Mutations in an antibody Fv modelled against a Micromonospora acetyltransferase

Target, a Micromonospora acetyltransferase (GNAT) family protein: MPQHAVEVLVEGRDVHFRVAHGTLTLRPTMAGHQFHDHLVDEGHRRQGRGGALVAAACRWADGNRAVLLCTRPTEEALRLLRRHRFFEDRGIWWRYPAPPDPSSSPGLPPPF

Starting Fv, numbered sequentially along each chain: VH: DVQLQESGPSLVKPSQTLSLTCSVTGDSITSDEWSWIRKFPGNRLEYMGYVDDDDETEYNPSLKSRISITRDTSKNQYYLDLNSVTTEDTATYYCANLNYNYWGQGTLVTVSA VL: DIVLTQSPATLSVTPGNSVSLSCRASQSVGYYLHWYQQKSHESPRLLIKAVFRLSSGIPSRFSGSGSGTDFTLSINSVETEDFGMYFCQQQYSELYTFGGGTKLEIK

Backbone model:
Amino acid sequence: MPQHAVEVLVEGRDVHFRVAHGTLTLRPTMAGHQFHDHLVDEGHRRQGRGGALVAAACRWADGNRAVLLCTRPTEEALRLLRRHRFFEDRGIWWRYPAPPDPSSSPGLPPPF
Amino acid sequence: DVQLQESGPSLVKPSQTLSLTCSVTGDSITSDEWSWIRKFPGNRLEYMGYVDDDDETEYNPSLKSRISITRDTSKNQYYLDLNSVTTEDTATYYCANLNYNYWGQGTLVTVSA
Amino acid sequence: DIVLTQSPATLSVTPGNSVSLSCRASQSVGYYLHWYQQKSHESPRLLIKAVFRLSSGIPSRFSGSGSGTDFTLSINSVETEDFGMYFCQQQYSELYTFGGGTKLEIK
């Protein structure tokens, strides 16, 4: 799949991921960083932009030890989420960050 | 209600190909990962591999030269082919979707001369 | 490939007592460690997803802990229906693997 350069921008507490003709926004909540917007411009869908945005968000989450969550994903989005270790539990799609080393495990259970 | 059902021979001779079908009702196999798992005598479980919604596969390296997992979305079925079987392939074979916790009832396949 | 080592291989317990079952991974799997129960003549039954998340319909006497490489399944006040095989399974790497299992049996 072609590699799209992804720009990362922090604006307030939101984290924005942008490519030509696409964007994804993560918004922090008590449970983790929630997918808020995931938009690929009309006419440019299915060209790997959605995958590049999700991959960048997951790399960011791993580096920041952030839990990701998504509610109401589209069927197309589900394929991308599953490839990135999202799992479904009670209607919410969750992703836990990869630890940077074995000793970095949290002392608390992950949110929900 | 989702159901997975294994079907195929219960007895296979050594050196032959073991071929199993998983028939899925109540959900579509057009998305997600669809797996085969087996349980040996002595209760050891082995993850064999999956086929996904892009027809990409991931196989256990111990089986990699002998295993093929495929699907037919028009029949809502997916398949296991295991070549060149030996008596060590005697096991109960399960089809499963681990992401949604769907399991078949399992089918015992005995490899015997 | 990630090897999961379960201990003990067999655990004998009197109903009413509590037990802990161990699973150790050869590499970190983060929180992507699941627990299954399998009784004779049955398919595996998911108990706990992602270390801590109790599966629907599973009694609260089951709980999980750990992260990275060291994981524990705890059963408070073991009941007679709890006897059987217990497996951990990792879903972190592209190739999923199961542990060798712990047999929980009546003492």

All structures and mutational effects were inferred by computation, not measured.

1. The first mutant carried valine in place of VH Ser31, which grazed target Glu75, and phenylalanine in place of both VL Tyr31 and VL Tyr32. Tyr31 had contacted target Tyr96 and Pro110, while Tyr32 had packed against target Arg85, Phe87 and Tyr96 and hydrogen-bonded to the Arg85 and Tyr96 backbone. In silico, affinity declined relative to the starting template, which was kept. No reliable pose emerged. Loss of the Tyr32 hydroxyl was a plausible but unisolated cause.

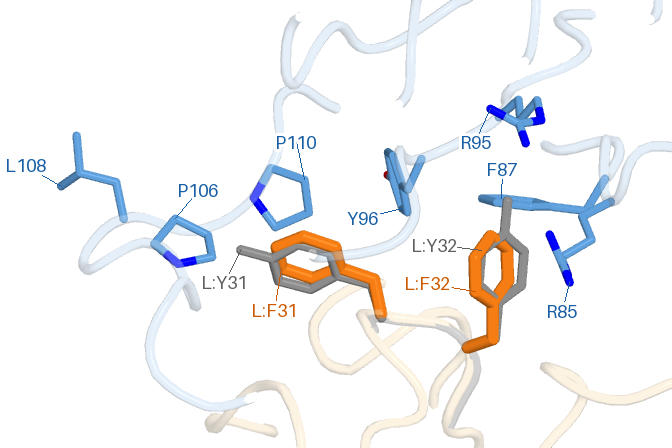
Phenylalanine at VL 31 and 32, overlaid on the template's pose near target Arg85, Phe87, Tyr96 and Pro110 (old side chains gray, new orange, target blue). Throughout, dashed lines are the polar contacts of just the one model drawn; the discussion ignores those that don't recur across predictions.

2. Alanine was put in place of VH Asp54, salt-bridged to target Arg79 and Arg83, and glutamate in place of VH Tyr100, which hydrogen-bonded to target Arg82 and contacted Trp93. The pair was predicted to make the binder more potent, and this became the template. Ala54 had no stable contact, but Glu100 formed a salt bridge with Arg82, a charge pairing that may have outweighed the losses.

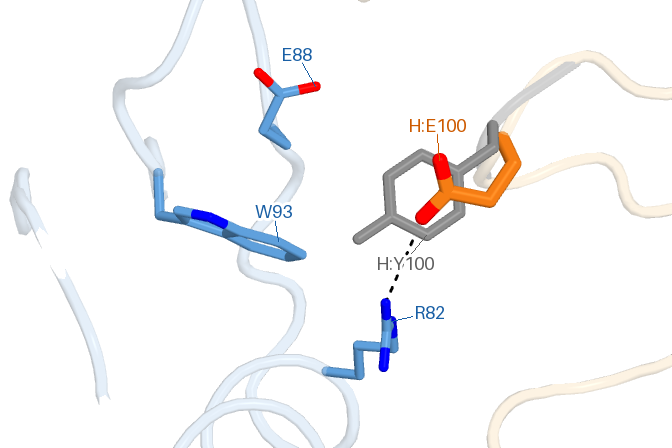
Glutamate in place of VH Tyr100, with target Arg82, Glu88 and Trp93.

3. Serine went in place of VH Thr30 and tyrosine in place of VH Leu98, neither of which had steadily touched the target. With these introduced, computed affinity rose, and both were carried forward. Ser30 made no steady contact, whereas Tyr98 packed against target Arg82 and hydrogen-bonded to the Phe86 backbone, making it the likelier contributor. VH Glu100 lost its bridge to Arg82, but VH Glu33 and Asp53 gained contacts there, and VH Asp52 paired with target Arg79.

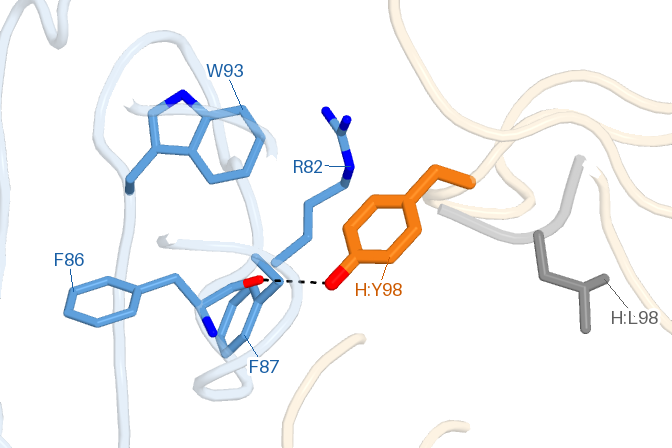
Tyrosine in place of VH Leu98, with target Arg82, Phe86, Phe87 and Trp93.

4. This mutant had leucine in place of VH Tyr50, which brushed target Arg83, glycine in place of VH Asp52, bridged to target Arg79 and Arg83, and lysine in place of VL Arg53. Arg53 had packed against target Phe87 and Trp94, paired with Asp89 and hydrogen-bonded to Tyr96. Predicted affinity was essentially unchanged, and the template stood. Leu50 and Gly52 made no lasting contacts; Lys53 lay against all four of the arginine's partners without its polar bonds. New bonds from VH Ser31 and Tyr98 to target Arg82 may have compensated.

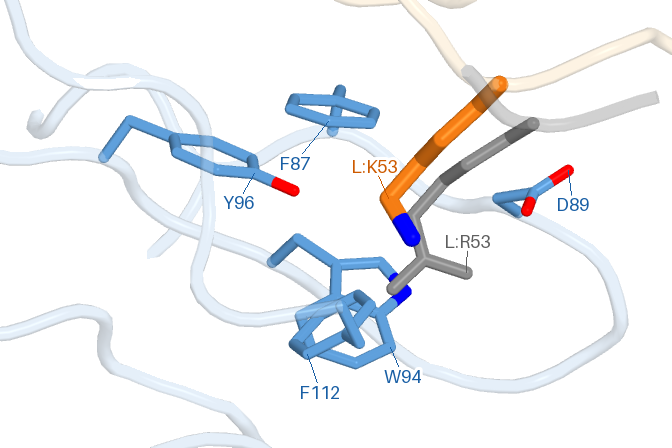
Lysine in place of VL Arg53, with target Phe87, Asp89, Trp94 and Tyr96.

5. Glycine in place of VL Tyr32, the ring against target Arg85, Phe87 and Tyr96, was combined with lysine in place of VL Arg53, the partner of target Asp89. Modelled binding went down sharply, and the mutant was discarded. It could not be confidently placed. Since mutant 4 had tolerated Lys53, removal of the Tyr32 ring and hydroxyl was the likelier cause.

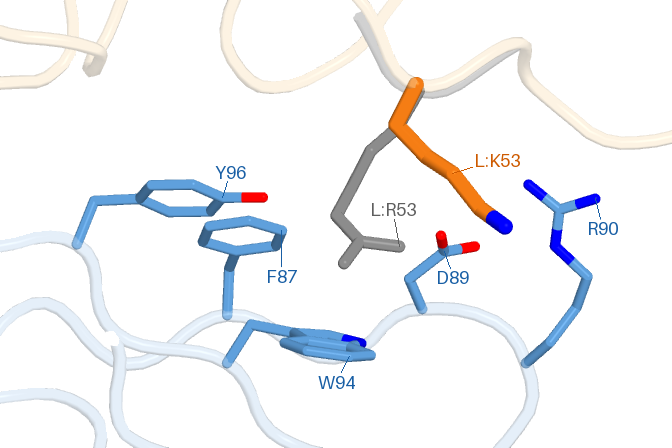
Lysine in place of VL Arg53, overlaid on the template's pose near target Phe87, Asp89, Trp94 and Tyr96.

6. Glutamine was placed at VH Asp53, which bridged to target Arg82, isoleucine at VL Lys49, which touched target Phe87, and phenylalanine at VL Ala50, which touched target Phe87 and Tyr96. The mutant was predicted to engage the target far less strongly than the template and was dropped. Its pose was unresolved. A ring may not have fitted the alanine's space, although the other mutations could also have contributed.

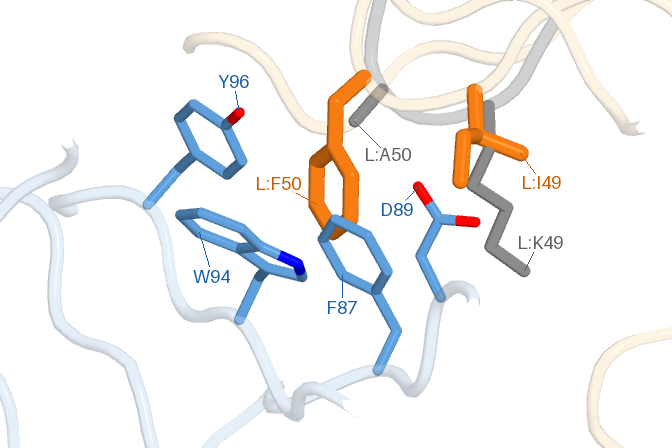
Isoleucine at VL 49 and phenylalanine at VL 50, overlaid on the template's pose near target Phe87 and Tyr96.

7. The mutations were serine in place of VH Asp52 (bridged to target Arg79 and Arg83), arginine in place of VH Tyr98 (contacting target Arg82 and Phe86) and aspartate in place of VL Ser56 (grazing target Arg90). In silico, affinity was on par with the template, which remained. Ser52 and Arg98 held no steady contacts, but Asp56 formed a salt bridge with Arg90 that possibly offset those losses.

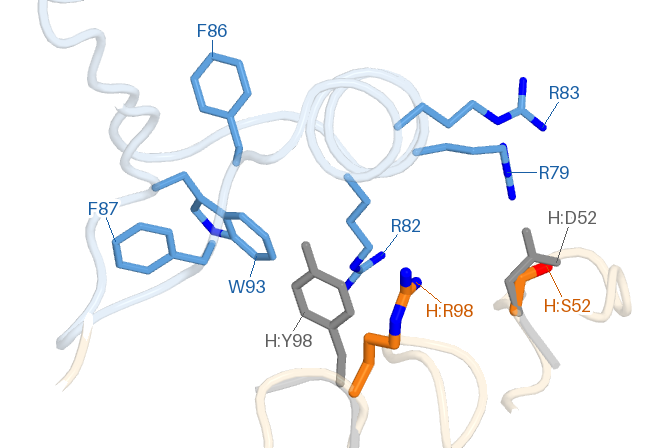
Serine at VH 52 and arginine at VH 98, with target Arg79, Arg82, Arg83 and Phe86.

8. Arginine in place of VH Glu33, which bridged to target Arg82 and Arg83, accompanied phenylalanine in place of VH Tyr50, at the edge of Arg83, and glycine in place of VL Tyr32, bonded to the target backbone. The set was predicted to render the binder much less potent and was not kept. No dependable pose was found. Gly32 was shared with mutant 5, and Arg33 may have added repulsion from the target arginines.

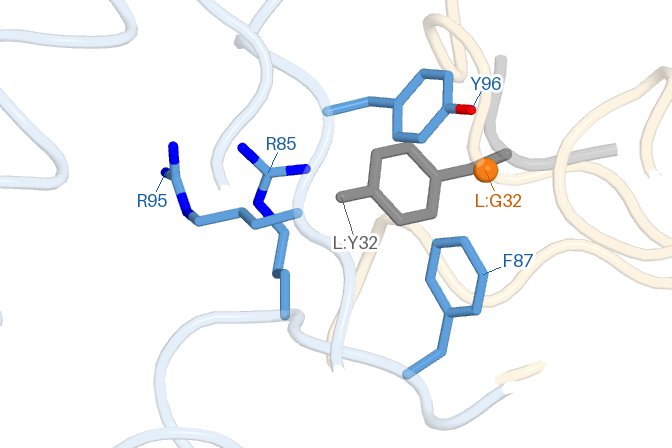
Glycine in place of VL Tyr32, with target Arg85, Phe87, Arg95 and Tyr96.

9. Arginine went in place of VL Tyr31, which rested on target Tyr96, and phenylalanine in place of VL Tyr32, bonded to the backbone of target Arg85 and Tyr96. Computed affinity fell steeply, leaving the template in place. The pose was again uncertain. As in mutant 1, a ring without its hydroxyl seemed insufficient at position 32, though Tyr31 had changed both times.

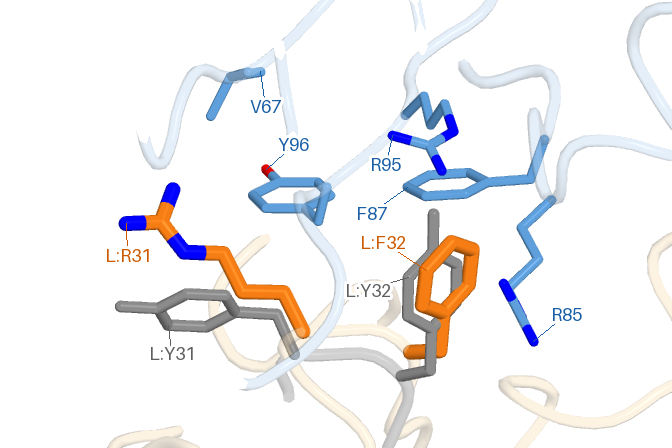
Arginine at VL 31 and phenylalanine at VL 32, overlaid on the template's pose near target Arg85, Phe87 and Tyr96.

10. This mutant had glutamate in place of VH Tyr98, which contacted target Arg82 and Phe86, and phenylalanine in place of VL Tyr92, which packed against target Arg85, Ala98 and Pro99 and bonded to Arg85 through its own backbone. Predicted affinity was greatly reduced, and neither mutation was retained. Glu98 made no stable contact, and Phe92 kept the packing but not the hydrogen bond. VH Asp53 also lost its bridge to target Arg82, and VH Asn99 its bonds to target Glu88. These scattered losses may have added up.

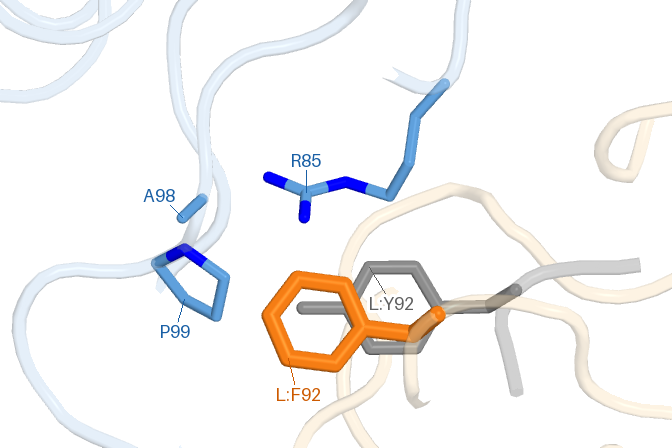
Phenylalanine in place of VL Tyr92, with target Arg85, Ala98 and Pro99.

11. Glycine was put in place of VL Ser28, which touched target Pro99, and leucine in place of VL Tyr31, which touched target Tyr96. Binding was predicted to go down, so the template was kept. Leu31 still reached Tyr96, but Gly28 only skimmed Pro99. VH Asp53 and Asn99 lost the same bonds as in mutant 10, while VH Glu56 gained a bridge to target Arg83. Looser packing by the smaller residues was one possible explanation.

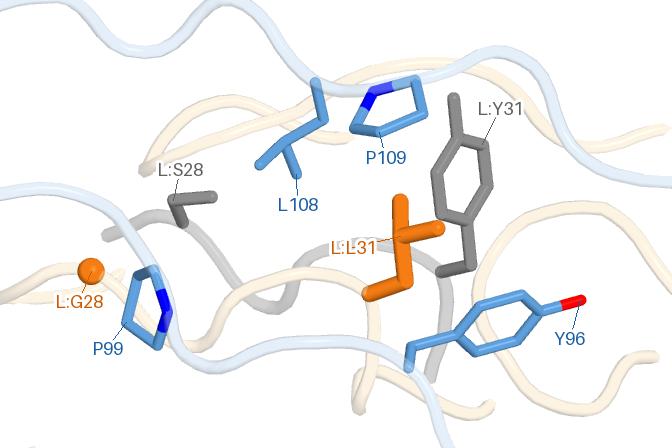
Glycine at VL 28 and leucine at VL 31, with target Tyr96, Pro99 and Leu108.

12. Glutamine in place of VH Asp32, marginally touching target Arg82, was combined with phenylalanine in place of VL Ala50, against target Phe87 and Tyr96, and methionine in place of VL Tyr92, against target Arg85, Ala98 and Pro99. The modelled mutant engaged the target far less strongly and was set aside. It had no trustworthy pose. Phe50 was shared with mutant 6, consistent with crowding, but loss of the Tyr92 ring could also have mattered.

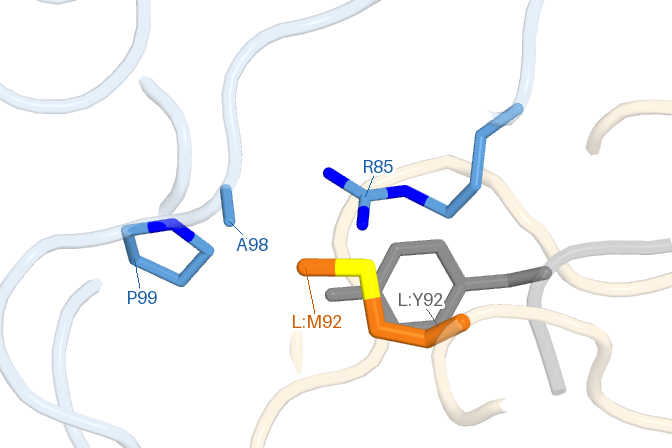
Methionine in place of VL Tyr92, with target Arg85, Ala98 and Pro99.

13. Tryptophan went in place of VH Tyr98, which contacted target Arg82 and the Phe86 backbone, and glutamate in place of VL Ser56, which grazed target Arg90. In silico, affinity declined, and the template was unchanged. Trp98 packed against Arg82 without bonding to Phe86, and VH Asn99 lost a bond to target Glu88. Unlike the aspartate in mutant 7, Glu56 formed no bridge to Arg90, perhaps leaving the losses uncompensated.

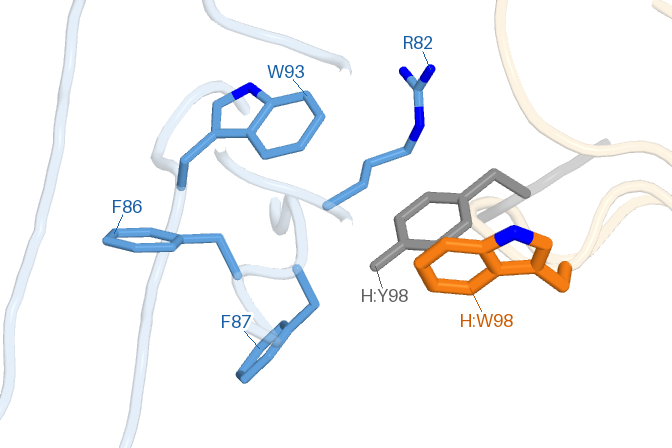
Tryptophan in place of VH Tyr98, with target Arg82, Phe86, Phe87 and Trp93.

14. The mutations were tryptophan in place of VH Glu33 (bridged to target Arg82 and Arg83), aspartate in place of VH Ala54 (by then touching target Arg79) and glutamine in place of VL Leu54 (bonded through its backbone to target Arg90). They were predicted to make the binder more potent, giving a new template. Trp33 packed against Arg82 and Arg83, the restored Asp54 bridged to Arg79 and Arg83, and Gln54 kept the backbone bond. Neighbouring VH acids exchanged or lost salt bridges. An aromatic face flanked by carboxylates probably suited the arginines, though neither VH mutation was tested alone.

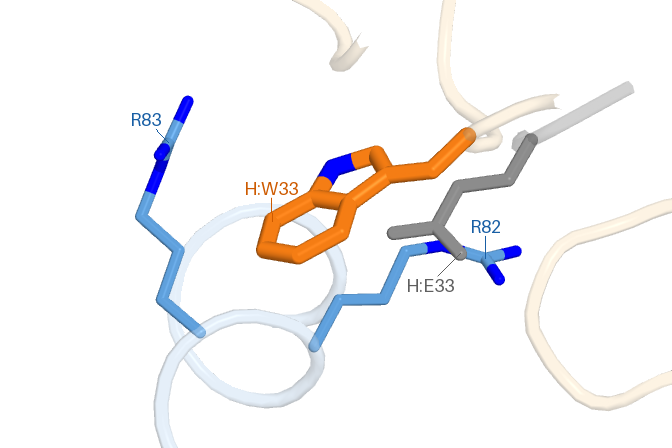
Tryptophan in place of VH Glu33, with target Arg82 and Arg83.

15. Aspartate was put in place of VH Glu56, which had no steady contact, and leucine in place of VL Gln54, bonded to target Arg90. Computed affinity held steady, and the template was retained. Asp56 likewise made no steady contact, and Leu54 preserved the backbone bond, suggesting that the VL 54 side chain had contributed little to mutant 14.

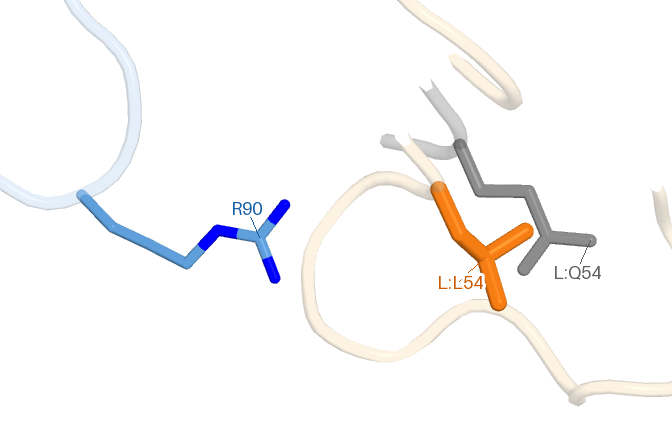
Leucine in place of VL Gln54, with target Arg90.

Mutant 14 was the best design, with a confidently modelled interface and far stronger predicted binding than the start. It differed from the start by VH Ser30, Trp33, Tyr98 and Glu100 and VL Gln54.

Final Fv: VH: DVQLQESGPSLVKPSQTLSLTCSVTGDSISSDWWSWIRKFPGNRLEYMGYVDDDDETEYNPSLKSRISITRDTSKNQYYLDLNSVTTEDTATYYCANYNENYWGQGTLVTVSA VL: DIVLTQSPATLSVTPGNSVSLSCRASQSVGYYLHWYQQKSHESPRLLIKAVFRQSSGIPSRFSGSGSGTDFTLSINSVETEDFGMYFCQQQYSELYTFGGGTKLEIK

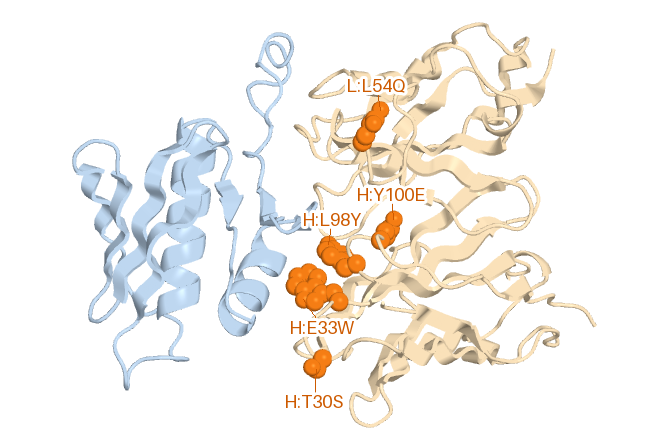
The final complex, with the target pale blue, the binder pale orange and side chains that differ from the start as orange spheres.

The predictions favored a binder that met two surfaces. The target's helical Arg79, Arg82 and Arg83 suited aspartates at VH 32 and 52–54 alongside tryptophan at VH 33, although not every acid was needed. Tyrosine at VH 98 and glutamate at VH 100 arrived with gains, but neither held a clear contact in the final model.

On the target surface spanning Arg85, Phe87, Tyr96 and Pro99, the predictions favored tyrosines at VL 31, 32 and 92, a small residue at VL 50 and a long basic side chain at VL 53, near target Asp89. VL 54 bonded through its backbone and accepted leucine or glutamine. The changes to avoid, all inferred from combined mutations, were replacing those VL tyrosines (above all Tyr32), adding bulk at VL 50 and possibly placing a positive charge at VH 33.